Engineer: The target is the thiosulfate sulfurtransferase GlpE from Staphylococcaceae: MDINISQIDTVQKDDNSVIIDVRETDELELTGFLPGAVHYPMSTFNLDESSLDKDKSYYLVCKAGGRSKRVQEYMQSHGYEAHNVEGGMMEYTGPRNYIR

The starting design is a 94-residue minibinder: QLDLLGLSPEEAERVRRVLAKPSVGAEEARALAYLLLRAFLRRYRRVRGRPEAGPAMRAFRRLMYALLRRAPESVVPEIRRIYARARRASADID

What does the site look like?

Analyst: A helical stretch of the target presents acidic D26, E27 and E29 beside hydrophobic L30, with Y98 and R100 nearby. Another patch runs from K63 through a loop to R67. The binder meets these with its third and fourth helices and its tail. All structures and binding effects here are computed predictions, not measurements.

Engineer: The first round changes S to R at position 23 and R to D at position 87. What happens?

Analyst: Binder S23, in a loop, has no lasting target contact, while R87, in helix 4, presses against the target's similarly charged K63. The pair is predicted to strengthen binding greatly and becomes the working design. D87 makes a salt bridge and a backbone hydrogen bond to K63, and binder S90 and D94 gain hydrogen bonds to that target loop, though A71 and A91 each lose one to the target. Turning repulsion into attraction is the likely reason, but neither mutation is tested alone.

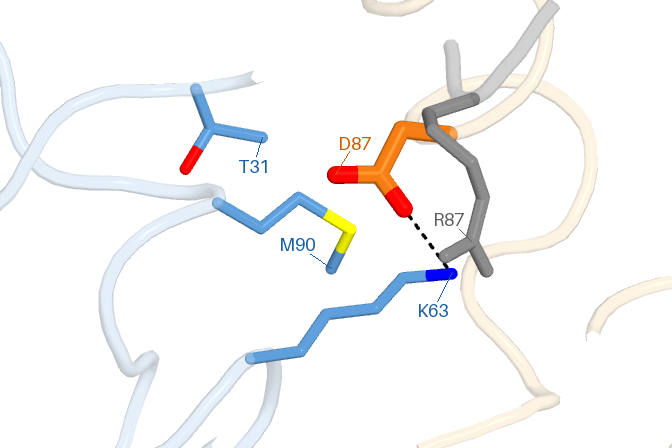
R to D at position 87, with the old side chain gray, the new one orange, and target T31, K63 and M90 blue. Dashes in these pictures mark polar contacts in a single prediction; the description keeps to bonds found in a majority of the models.

Engineer: What about R to E at position 45, in helix 2?

Analyst: R45 makes no consistent contact with the target, and predicted binding stays about level. E45 makes none either, so the charge is probably too remote to matter. R45 stays.

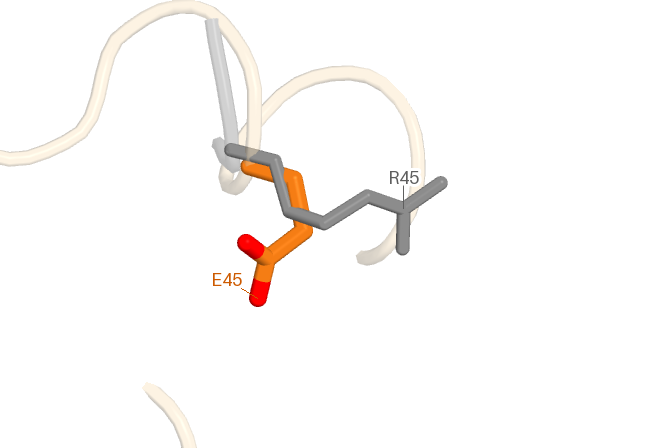
R to E at position 45, with no target residue near enough to show.

Engineer: And Y to H at position 65, in helix 3?

Analyst: Y65 lies against target D26 and E29 and hydrogen bonds to E29. Little change in binding is predicted. Histidine keeps those contacts and adds target L30, apparently doing much the same job. It is not adopted.

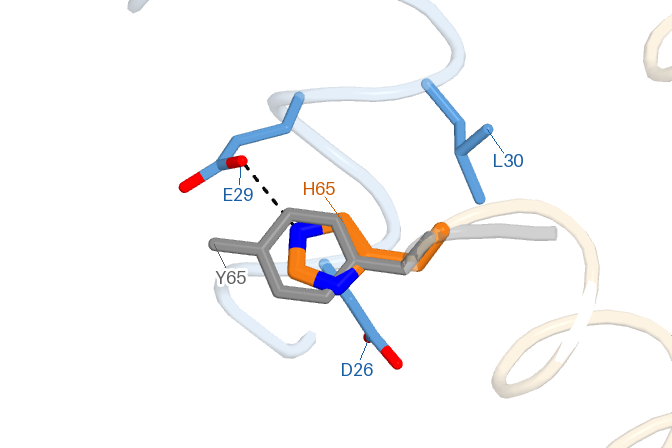
Y to H at position 65, beside target D26, E29 and L30.

Engineer: Take L to F at position 68 with D to H at position 87.

Analyst: L68, in helix 3, rests on target E29 and L30 and has a backbone hydrogen bond to R100. D87 pairs with target K63. This round is predicted to weaken binding and is dropped. F68 still packs there but loses the hydrogen bond, while H87 touches target K63 and M90 without a salt bridge. Either loss could be responsible.

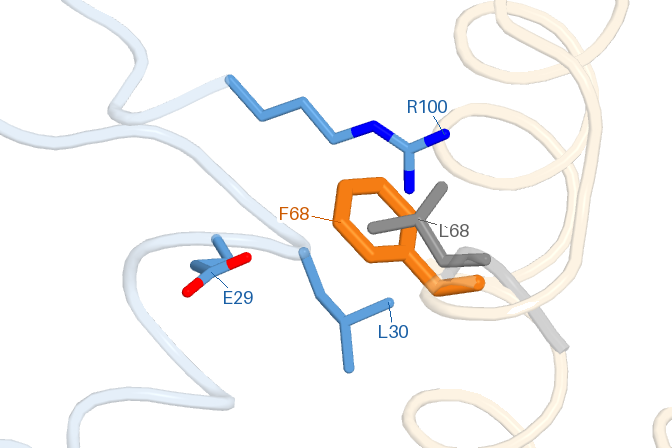
L to F at position 68, with target E29, L30 and R100.

Engineer: How about R to K at position 61 and M to R at position 64?

Analyst: In helix 3, R61 forms salt bridges with target D26 and E27, and M64 grazes target L30. Together the mutations are predicted to weaken binding sharply, so neither is kept. The binder has no reliable placement, which leaves no new contacts to explain the result.

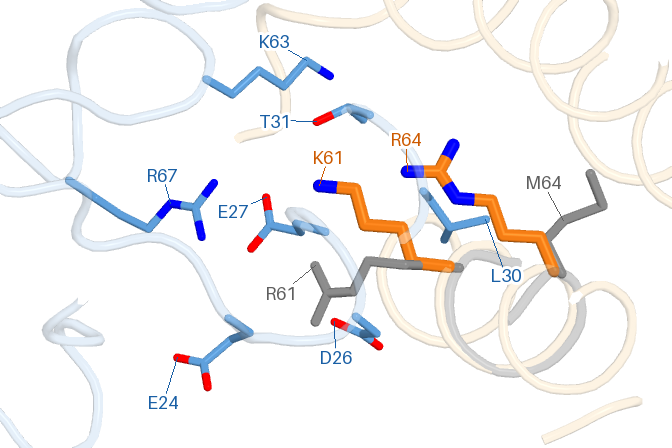
R to K at position 61 and M to R at position 64, overlaid on the earlier pose, with target E24, D26, E27, L30, T31, K63 and R67.

Engineer: Next is R to I at position 80 with D to E at position 94.

Analyst: R80, in helix 4, hydrogen bonds to the backbone of target E29 and leans on L30 and Y98. D94, the binder's terminal residue, hydrogen bonds to the target backbone from A64 through R67 and forms a salt bridge with R67. A large weakening is predicted, and both are discarded. The modelled complex is again too uncertain to read, so neither mutation can be singled out.

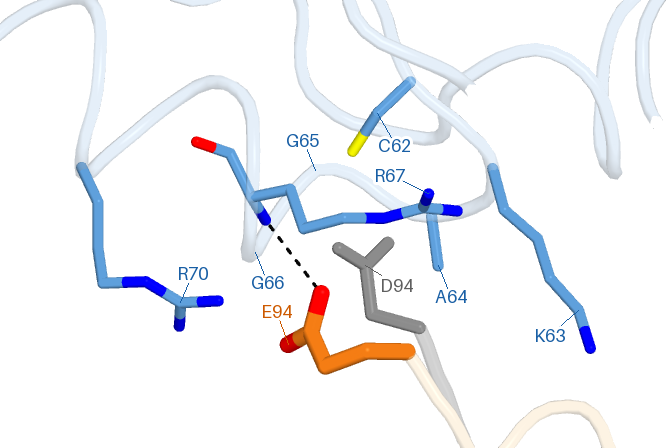
D to E at position 94, with target C62 through R67 and R70.

Engineer: What does S to K at position 90 do?

Analyst: S90, in the binder's tail, shares a backbone hydrogen bond with target K63. Lysine is predicted to weaken binding greatly, so serine stays. K90 finds no stable partner, binder D87 and I93 each lose a contact with K63, and D94 loses its bond to target A64. A long positive side chain near K63 may unseat the tail.

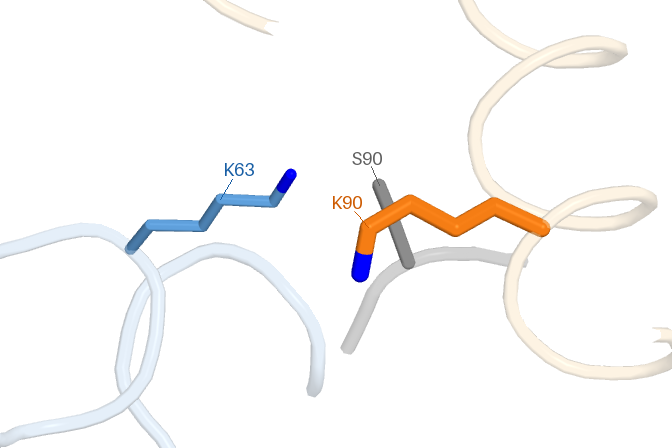
S to K at position 90, near target K63.

Engineer: And R to F at position 62 with D to S at position 94?

Analyst: R62, in helix 3, only brushes target D26, whereas D94 holds target A64 through R67. The prediction is weaker binding, and the pair is set aside. F62 has no persistent contact, and S94 just reaches target R67. Losing the aspartate's network is the likelier cause, though this round does not separate the two.

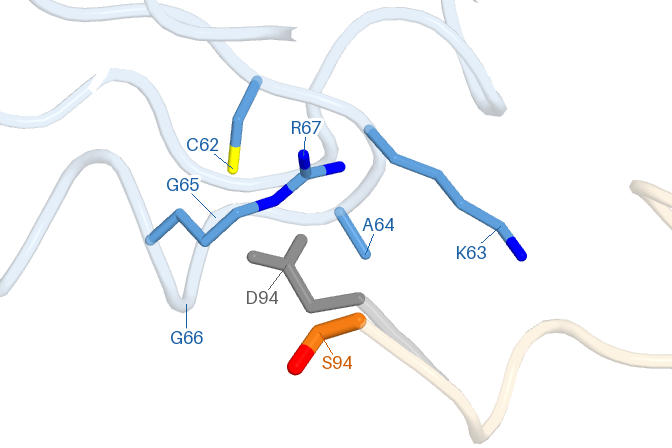
D to S at position 94, with target C62 through R67.

Engineer: What of D to I at position 87 with D to E at position 94?

Analyst: These aspartates form salt bridges with target K63 and R67, respectively. Replacing both is predicted to weaken binding, so both remain. I87 packs against target K63 and M90. E94 touches target G66 and keeps a backbone bond to R67, but most of the hydrogen bonds and both salt bridges go. Glutamate may be too long, although the isoleucine could also explain the loss.

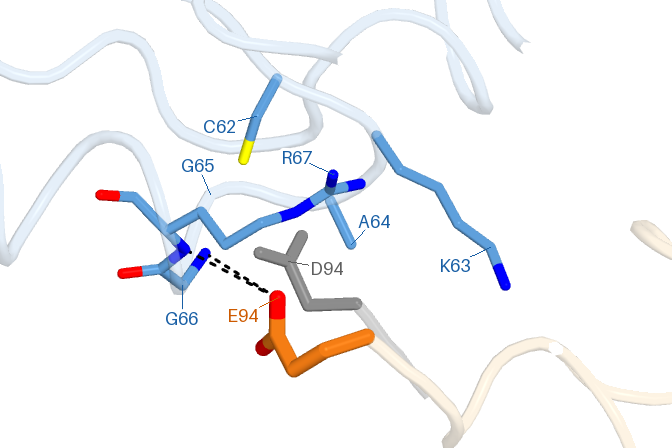
D to E at position 94, alongside target C62 through R67.

Engineer: Now R to H at position 61.

Analyst: R61 pairs with target D26 and E27, while sitting near positive R67. Histidine is predicted to weaken binding severely and is not kept. It hydrogen bonds to D26 and touches E27 and L30, without salt bridges, and binder D94 loses some contact with target G66 and R67. The lost charge and the disturbed tail may act together.

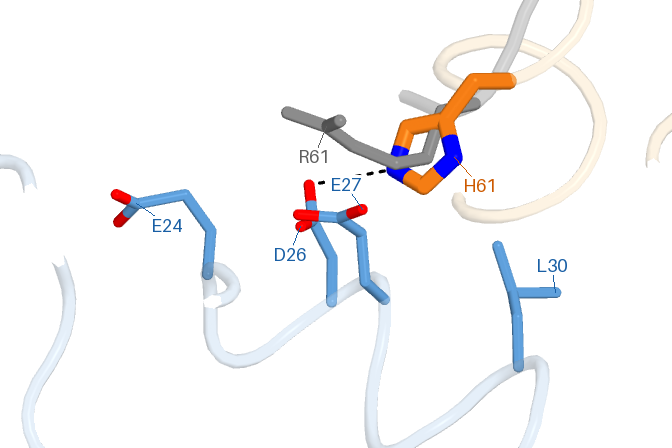
R to H at position 61, with target E24, D26, E27 and L30.

Engineer: How does D to R at position 94 fare?

Analyst: D94 bonds to target A64 through R67. The reversal is predicted to weaken binding, and aspartate stays. R94 settles on nothing, and binder S90 loses its bond to target K63. Backbone amides flanked by basic residues typically welcome an anion, so arginine is probably a poor match.

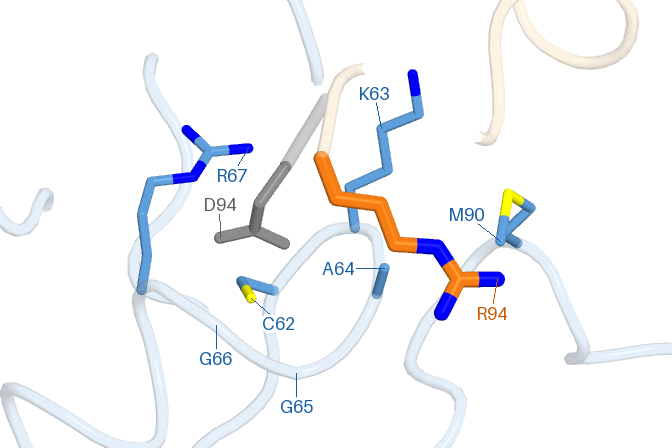
D to R at position 94, with target C62 through R67 and M90.

Engineer: And A to K at position 91?

Analyst: This tail alanine touches target M90. Predicted binding is essentially unchanged. Lysine keeps that contact, suggesting room for a longer side chain, but it is not carried forward.

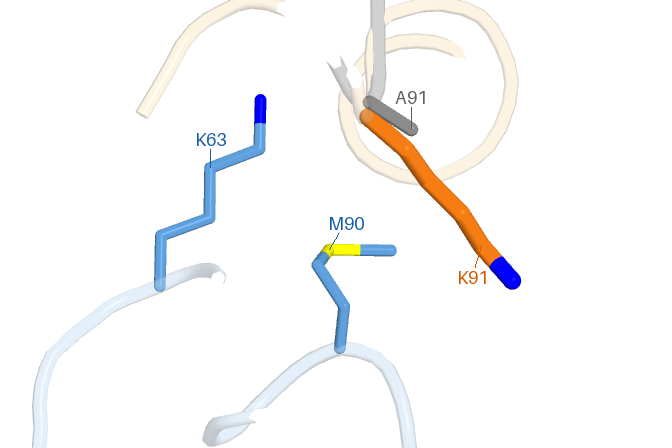
A to K at position 91, near target K63 and M90.

Engineer: What about Y to A at position 65?

Analyst: Y65 covers target D26 and E29, hydrogen bonding to the latter. Alanine is predicted to strengthen binding and joins the working design. A65 sits against target D26 and L30, binder R69 gains a salt bridge to E29, and binder A71 regains a backbone bond to target R100. Removing the ring may free E29 for R69, which would also explain why histidine, still bonded to E29, makes little difference.

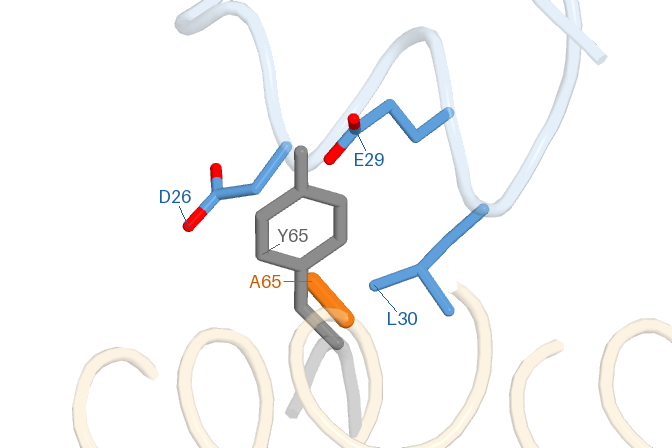
Y to A at position 65, beside target D26, E29 and L30.

Engineer: On that design, what does R to K at position 80 do?

Analyst: R80 contacts target E29, L30 and Y98. Binding is predicted to hold about steady. K80 trades those contacts for a hydrogen bond to the backbone of target R100, which may compensate. Arginine stays.

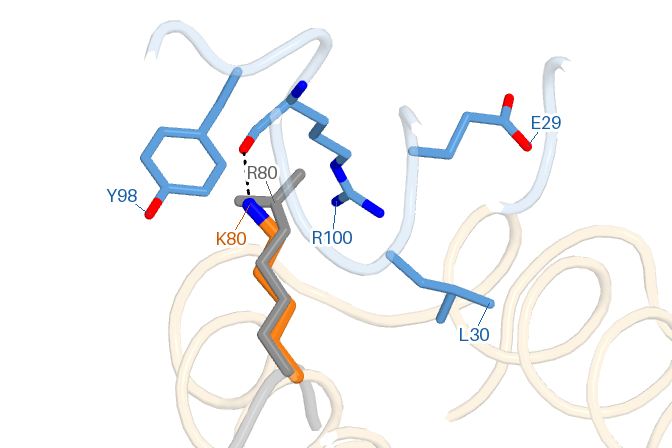
R to K at position 80, with target E29, L30, Y98 and R100.

Engineer: And D to F at position 94?

Analyst: D94 still engages target A64 through R67. Weaker binding is predicted, so the mutation is dropped. F94 only leans on target K63, and binder S90 and I93 lose their backbone bonds to that lysine. Nonpolar packing apparently cannot replace the polar network.

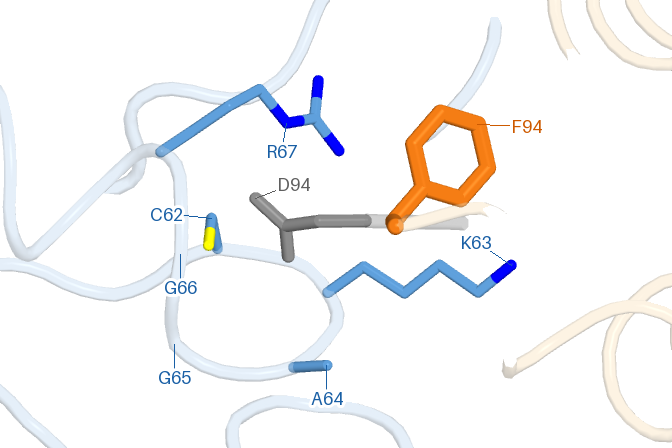
D to F at position 94, with target C62 through R67.

Engineer: What happens with R to N at position 61?

Analyst: R61 now touches target E24 as well as pairing with D26 and E27. The prediction shows little change, and arginine is retained. N61 merely skims target D26, E27 and L30, so the salt bridges seem dispensable here. The contacts don't settle why histidine does so much worse, and that round also had tyrosine at binder position 65.

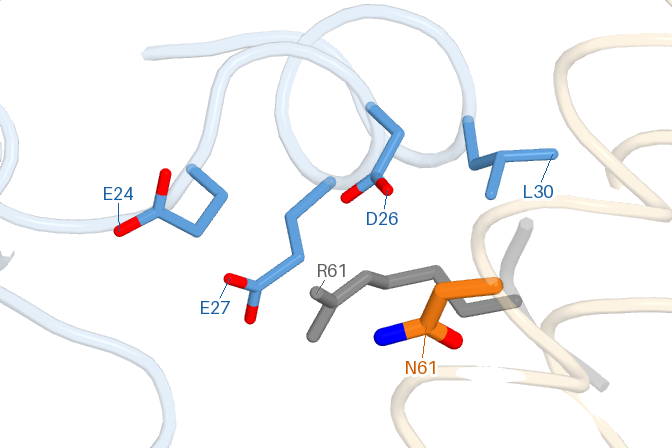
R to N at position 61, with target E24, D26, E27 and L30.

Engineer: How about I to V at position 93?

Analyst: I93, in the tail, has a backbone hydrogen bond to target K63. Valine is predicted to leave binding much as it is and is not adopted. The bond survives, probably because it depends little on the side chain, though binder D94 loses its bond to target G65.

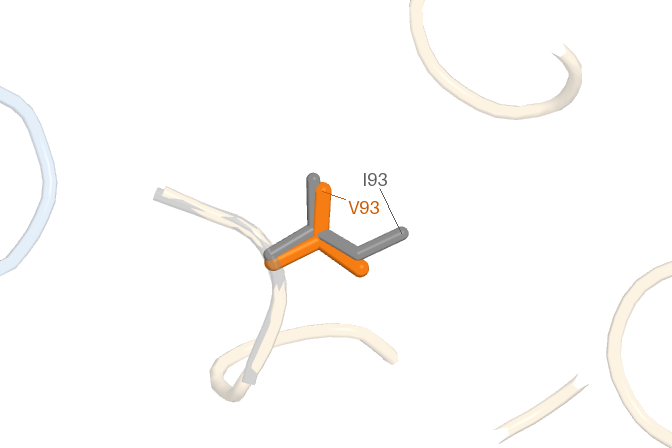
I to V at position 93, with no target residue near enough to show.

Engineer: Which design is best overall?

Analyst: It carries S to R at position 23, R to D at position 87 and Y to A at position 65, and is predicted to bind far more strongly than the start: QLDLLGLSPEEAERVRRVLAKPRVGAEEARALAYLLLRAFLRRYRRVRGRPEAGPAMRAFRRLMAALLRRAPESVVPEIRRIYARADRASADID

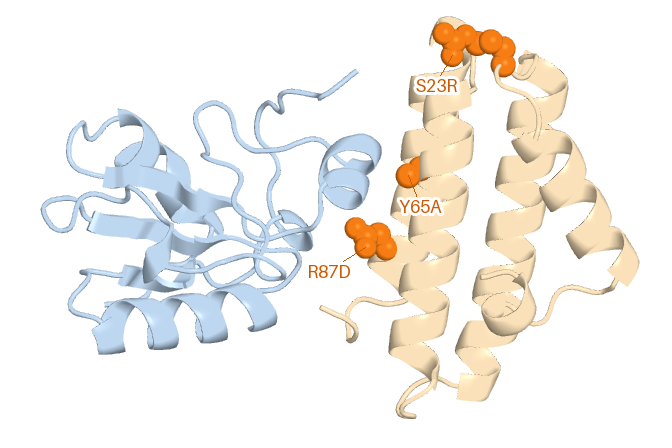
The final complex, with the target pale blue, the binder pale orange and side chains that differ from the start as orange spheres.

Engineer: So what does this target want from a binder?

Analyst: The predictions favor aspartates at binder positions 87 and 94, one pairing with target K63 and the other bonding to A64 through R67, with serine kept at binder position 90. They favor alanine at position 65, with binder R69 reaching target E29. Binder M64, L68, R80 and Y83 surround target L30, and binder E73 pairs with target R100, though of these only R80 is varied alone, and it tolerates lysine. Position 61 accepts arginine or, alongside A65, asparagine. The predictions argue against histidine at 61, lysine at 90, and a positive or aromatic residue at 94, and every round that removes either aspartate is predicted to weaken binding.